Researcher: The target is a YcfA family protein, possibly just one domain of it: MPKLPIISGKKAVQTLEKMGFVQSRQTGSHVVLKKLTSEGDIVCVVPLHRELRIGTLSGIIKQAQITANDFIRHL

The starting nanobody, numbered sequentially along the chain, is: QVKLQESGGGLVQPGGSLRLSCASSVPISSLRLMGWYRQAPGKQRELVAGILSSGTTLYADSVKGRFTISRDDAKNTVFLQMNSLTTEDTAVYYCNAVRRRGGDLDQYWGQGTQVTVSS

The two are predicted to dock like this:
């Protein structure tokens, strides 16, 4: 597993958007993103912290059903 | 209800270029995402390119550097400039739009336009 960077929630949202995710809604402190696929919707939730803990970012990447390498490539 | 109308498909030689257009019945500034998918015979529909309301663009790896998505808000139209085409780009290209409705996203599709790359 590649070493994940320390990034903001906002940066994580922007990165996921480059990978086909669209913001569905925001609840102030969290953004819900969806990627619409032929097999159904992929949903992930991103907290808008200034700094995401690595465990949180790792969980977001898993929810998004992408690899850490692909995520890092789109930063 | 969003209606999408595609144009610009056709037959082109390898190495050639085409420009696809997708006109929207609603202001494209009101849509979260507009973009293009394609489906070749016997394959699943795949994302080609998209442009979000923020202006952020996205591309499939197979088209990066060759295709460019853009938008014209005044014309409610999104464009896909396709350069350096190969036979592997042959497919029906579908315009897609995503609109937020409450806490959900609604998805809309055009009728599709055929792009054929053949010598």
């Amino acid at each position: 597993m590649p070493k994940l960077p320390i990034i903001s929630g906002k940066k994580a949202v922007q990165t996921l958007e480059k990978m086909g995710f669209v913001q569905s809604r925001q609840t102030g402190s969290h953004v819900v993103l969806k990627k619409l696929t032929s097999e159904g919707d992929i949903v992930c939730v991103v907290p808008l912290h200034r700094e995401l803990r690595i465990g949180t970012l790792s969980g977001i990447i898993k929810q998004a059903q992408i690899t850490a390498n692909d995520f890092i490539r789109h930063l | 209800q969003v209606k999408l109308q595609e144009s610009g498909g056709g037959l082109v030689q390898p190495g050639g270029s085409l420009r696809l257009s997708c006109a929207s019945s609603v202001p494209i500034s009101s849509l979260r995402l507009m973009g293009w998918y394609r489906q070749a015979p016997g394959k699943q529909r795949e994302l080609v390119a998209g442009i979000l309301s923020s202006g952020t663009t996205l591309y499939a790896d197979s088209v990066k550097g060759r295709f460019t998505i853009s938008r014209d808000d005044a014309k409610n139209t999104v464009f896909l400039q396709m350069n350096s085409l190969t036979t592997e780009d042959t497919a029906v290209y579908y315009c897609n739009a995503v609109r937020r409705r409450g806490g959900d996203l609604d998805q809309y599709w055009g009728q599709g336009t055929q792009v054929t790359v053949s010598s």

Modeller: Every structure and every verdict on binding here comes from prediction, not measurement.

Researcher: Would lysine in place of the nanobody's Gly102 give me a better predicted binder than I have now?

Modeller: No, an equivalent one. The substitution adds a long, positively charged side chain to CDR3, but neither version settles into a reliable position on the target, so there are no contacts to compare. The starting design remains the parent.

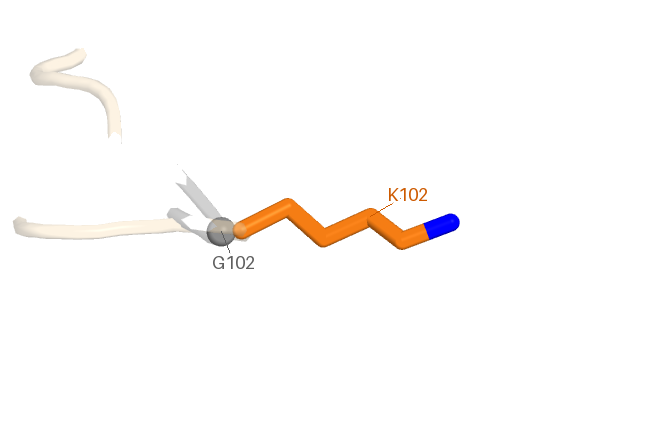
Lysine in place of Gly102, with the old residue gray and the new one orange; target residues are blue in these close-ups, though none is near enough to appear here. Throughout, dashed lines are the polar contacts of just the one model drawn; some don't hold up in repeat predictions, and the text doesn't count them.

Researcher: Is serine in place of Arg32, in CDR1, expected to help or hurt the interaction?

Modeller: Help. The parent has no dependable placement, whereas this mutant does, with Ser32 just grazing the target's Val22. So faint a contact hardly explains the gain. Perhaps removing a bulky, charged side chain lets the surrounding loops approach the target. This mutant becomes the parent.

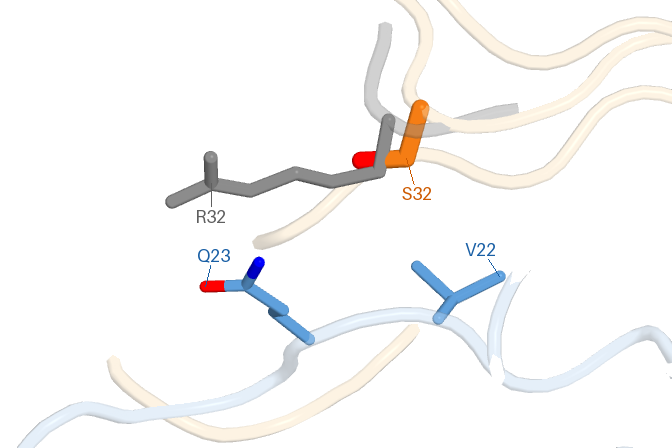
Serine in place of Arg32, beside the target's Val22 and Gln23.

Researcher: Is the predicted effect on affinity of isoleucine in place of Arg100 positive, negative or null?

Modeller: Strongly negative. Arg100, in CDR3, rests against Ser24 on a target strand, and with isoleucine the nanobody no longer docks convincingly. A branched hydrocarbon may be a poor partner for this polar spot, since its side chain offers no hydrogen bonds. Arg100 stays.

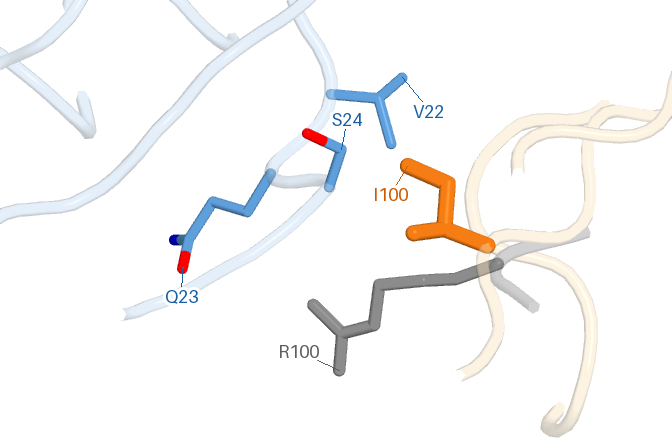
Isoleucine in place of Arg100, laid onto the parent's pose near the target's Val22, Gln23 and Ser24.

Researcher: Would ordering threonine in place of Val98 get me a better binder, going by the predictions?

Modeller: No, a worse one. Val98, also in CDR3, makes a hydrophobic contact with the target's Leu36, and the mutant's placement is uncertain. Threonine has nearly the shape of valine but trades a methyl for a hydroxyl, which suggests that this contact needs to stay nonpolar. Val98 is kept.

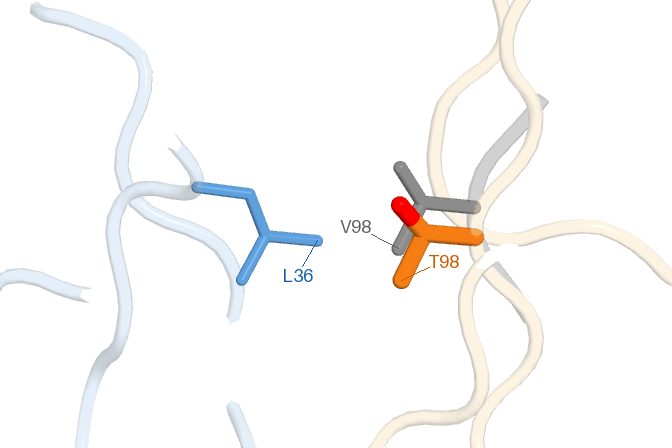
Threonine in place of Val98, next to the target's Leu36.

Researcher: Does glutamine in place of Thr56 help or hurt the modelled interaction?

Modeller: It hurts a great deal. Thr56, in CDR2, sits against Lys18 on a target helix, while the glutamine mutant finds no clear binding position. Both residues are polar, so the trouble may be shape: glutamine is longer and more flexible, and might not fit where compact threonine does. The parent is unchanged.

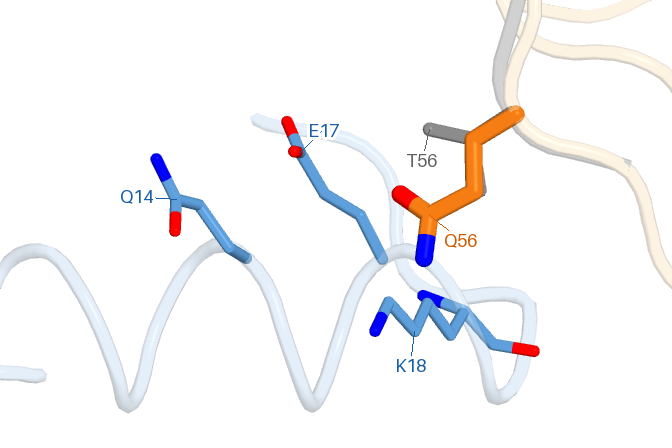
Glutamine in place of Thr56, overlaid on the parent's pose with the target's Gln14, Glu17 and Lys18.

Researcher: What does glutamine in place of Leu58 do to predicted affinity?

Modeller: Essentially nothing. Leu58, in CDR2, lies against Gly20 in a target loop, and glutamine instead hydrogen-bonds to that glycine's backbone. The new bond plausibly just offsets the lost packing and the cost of taking an amide out of water. Leu58 stays.

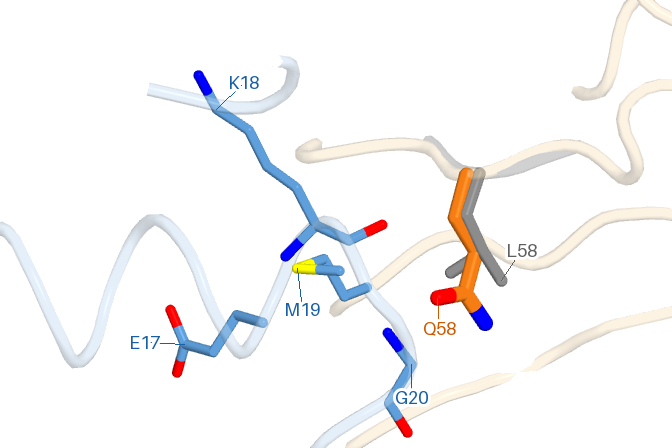
Glutamine in place of Leu58, near the target's Glu17, Lys18, Met19 and Gly20.

Researcher: Would isoleucine in place of Leu52 give me a better predicted binder?

Modeller: No, a worse one. Leu52, in CDR2, leans on the target's Glu17, and with isoleucine the docking becomes doubtful. The two are equally large and similarly hydrophobic, but isoleucine branches closer to the backbone, so the fit probably depends on leucine's particular shape. The parent keeps it.

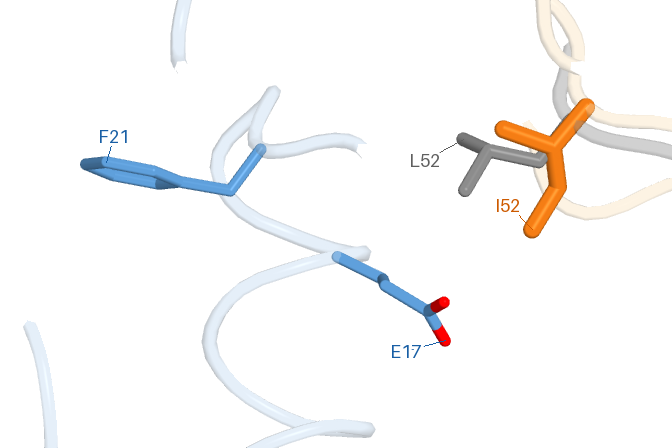
Isoleucine in place of Leu52, with the target's Glu17 and Phe21.

Researcher: Should I expect leucine in place of Arg100 to help or hurt?

Modeller: It is predicted to hurt badly. Arginine's contact with the target's Ser24 gives way to a complex with no settled arrangement, as it does with isoleucine. Moving the branch point rescues nothing, which strengthens the suspicion that a purely hydrophobic side chain is unsuitable here. The substitution is dropped.

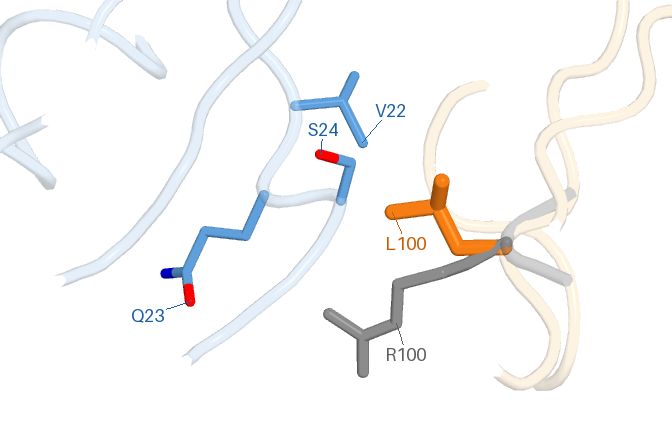
Leucine in place of Arg100, set onto the parent's pose by the target's Val22, Gln23 and Ser24.

Researcher: Is the computed effect of glutamate in place of Leu52 positive, negative or null?

Modeller: Negative, by a wide margin. Leucine's neighbour on the target is Glu17, so this substitution would bring like charges together as well as give up nonpolar packing, and no trustworthy pose emerges. Repulsion could explain why it fares even worse than isoleucine. Leu52 stays.

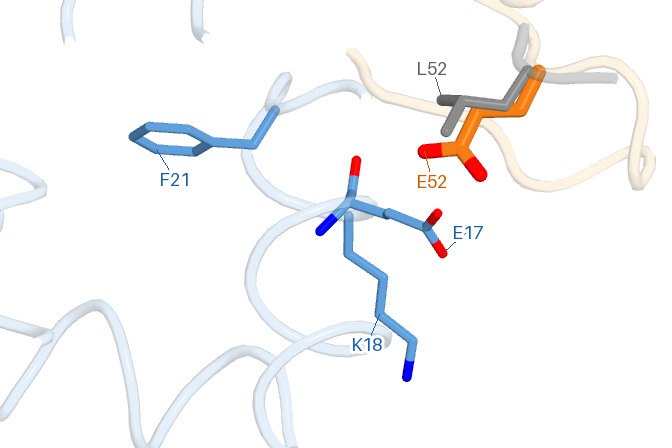
Glutamate in place of Leu52, superimposed on the parent's pose with the target's Glu17, Lys18 and Phe21.

Researcher: Would ordering asparagine in place of Arg100 improve on what I have, as modelled?

Modeller: Yes, it is a better predicted binder. Asparagine keeps the contact with the target's Ser24 and adds hydrogen bonds to the backbone of Gln23 and Ser24. Its short amide, which can both donate and accept, seems well matched to the exposed backbone of this strand. The gain comes even though the nanobody's Asp104 loses its salt bridge with the target's Lys34. This mutant is the new parent.

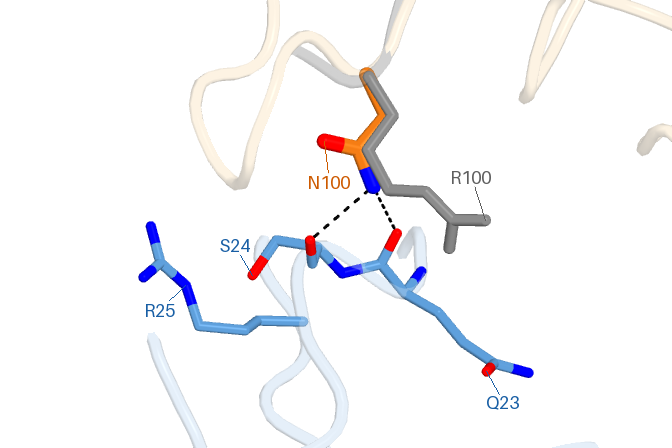
Asparagine in place of Arg100, alongside the target's Gln23, Ser24 and Arg25.

Researcher: Is tyrosine in place of Asn100 predicted to help or hurt?

Modeller: Hurt, severely. Asparagine bonds to the backbone of the target's Gln23 and Ser24, whereas the tyrosine mutant cannot be placed with any assurance. Tyrosine has a hydroxyl, but at the far end of a rigid ring that probably cannot bring it to the same spot. Asn100 stays.

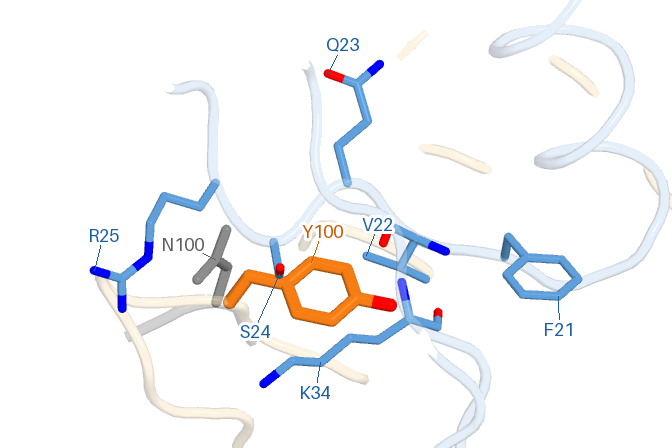
Tyrosine in place of Asn100, laid onto the parent's pose among the target's Phe21, Val22, Gln23, Ser24, Arg25 and Lys34.

Researcher: Which way does leucine in place of Gln107 move the predicted affinity?

Modeller: Down. Both side chains at this CDR3 position touch the target's Leu36, and the mutant even gains a backbone hydrogen bond from the nanobody's Gly103 to the target's Ser24. The contacts don't explain the decline, but a more hydrophobic partner for Leu36 is not automatically favored. Gln107 is retained.

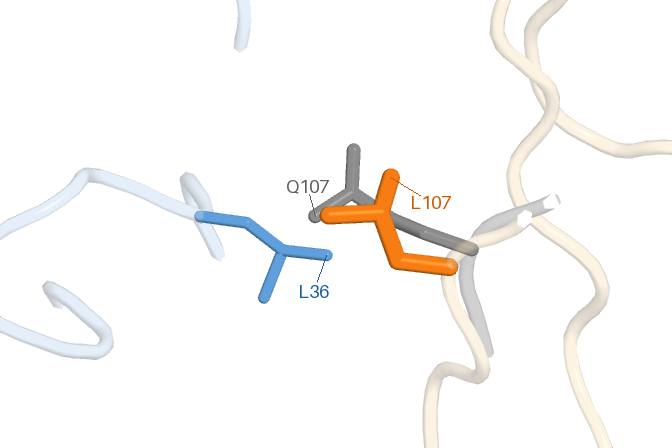
Leucine in place of Gln107, next to the target's Leu36.

Researcher: Would phenylalanine in place of Ser54 give me a better binder in the predictions?

Modeller: No, a much worse one. Either residue at this CDR2 position only brushes the target's Glu17, and the same bond between the nanobody's Gly103 and the target's Ser24 appears. Those contacts don't account for so large a drop. One possibility is that a big nonpolar ring sits poorly near a carboxylate, where a small hydroxyl is comfortable. Ser54 stays.

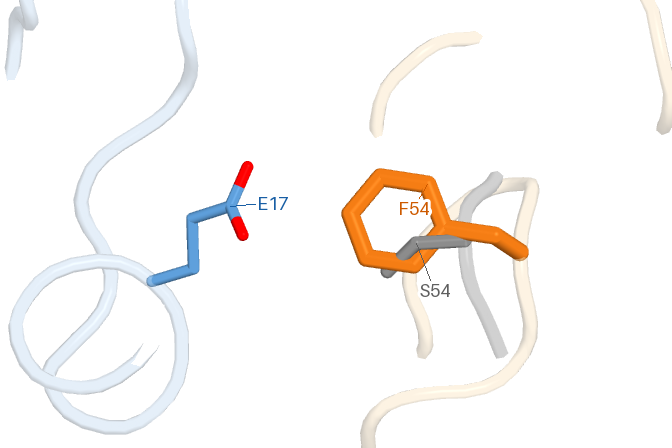
Phenylalanine in place of Ser54, near the target's Glu17.

Researcher: Does threonine in place of Asn100 help or hurt the predicted interaction?

Modeller: It hurts greatly. The parent's hydrogen bonds to the target's Gln23 and Ser24 give way to an ill-defined complex. Being small and polar is apparently not enough. Asparagine and arginine, the residues that fare best here, both carry polar nitrogen groups and are unbranched next to the backbone, and threonine has neither feature. The parent keeps Asn100.

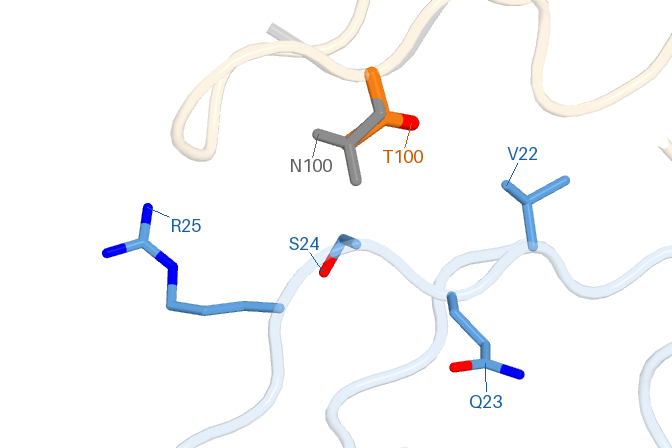
Threonine in place of Asn100, overlaid on the parent's pose with the target's Val22, Gln23, Ser24 and Arg25.

Researcher: With Asn100 present, is the modelled effect of glutamine in place of Leu58 positive, negative or null?

Modeller: Null again. In this parent Leu58 rests on the target's Lys18. Glutamine preserves that contact and adds a hydrogen bond to the backbone of Glu17. The position seems to tolerate either residue, and an extra hydrogen bond need not raise predicted affinity. Leu58 stays.

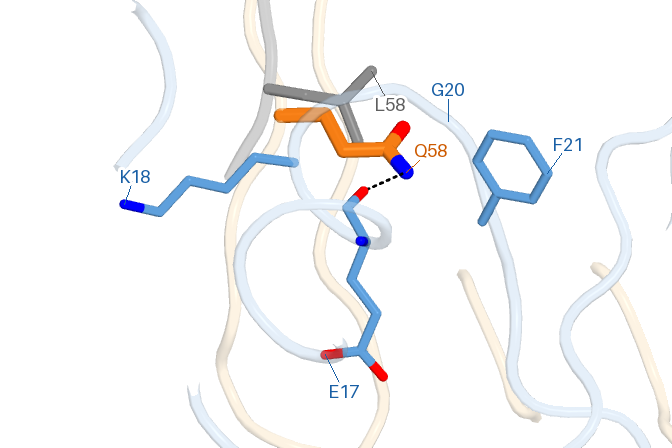
Glutamine in place of Leu58, with the target's Glu17, Lys18, Gly20 and Phe21.

Researcher: Would ordering arginine in place of Leu33 give me a better predicted binder?

Modeller: Yes, a far better one. Leu33, in CDR1, lies against the target's Val22. Arginine keeps that contact and also hydrogen-bonds to the backbone of Gly20, presumably using its hydrocarbon stem for the one and its charged tip for the other. In CDR2, Ser54 and Thr56 both gain hydrogen bonds to the target's Glu17, so part of the benefit may come from the whole nanobody seating better. This substitution is carried forward.

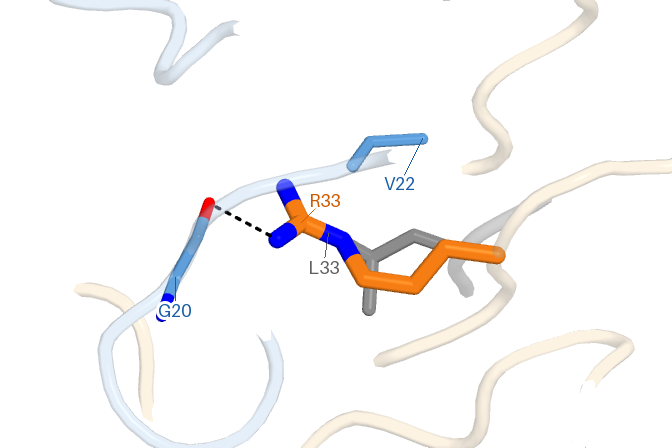
Arginine in place of Leu33, beside the target's Gly20 and Val22.

Researcher: Which design is best overall?

Modeller: That mutant, which has serine in place of Arg32, arginine in place of Leu33 and asparagine in place of Arg100. It is predicted to bind far better than the starting nanobody, and its modelled interface is well defined.

Its sequence is: QVKLQESGGGLVQPGGSLRLSCASSVPISSLSRMGWYRQAPGKQRELVAGILSSGTTLYADSVKGRFTISRDDAKNTVFLQMNSLTTEDTAVYYCNAVRNRGGDLDQYWGQGTQVTVSS

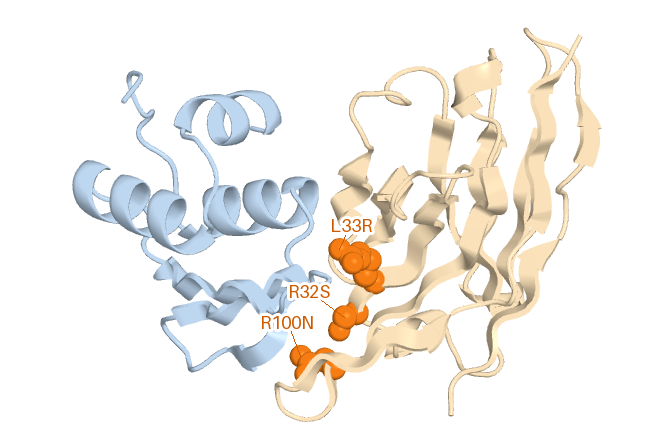
The whole final complex, with the target pale blue, the nanobody pale orange and the side chains that differ from the start as orange spheres.

Researcher: What does this target want from a binder?

Modeller: The predictions favor hydrogen bonds to its exposed backbone, combined with well-fitted nonpolar contacts. The nanobody's Arg33 reaches the backbone of the target's Gly20, and Asn100 that of Gln23 and Ser24. The main chain of the nanobody's Gly102 and Gly103 bonds to the target's Arg25 and Lys34. The target's Val22 and Leu36 form a hydrophobic patch covered by the nanobody's Val98 and Leu105, with Gln107 also against Leu36.

On the target helix, Glu17 suits leucine at nanobody position 52 and small hydroxyl side chains at 54 and 56. Position 32 does better with serine than arginine, while 58 accepts leucine or glutamine. In the framework, Asp61 forms a salt bridge with the target's Arg73, and Lys64 puts a like charge nearby, though neither is varied here.

The predictions disfavor hydrophobic, aromatic or threonine side chains at 100, threonine at 98, leucine at 107, and the bulkier phenylalanine at 54 or glutamine at 56. At 52, they count against even a change of branching, and more strongly against a negative charge facing the target's Glu17.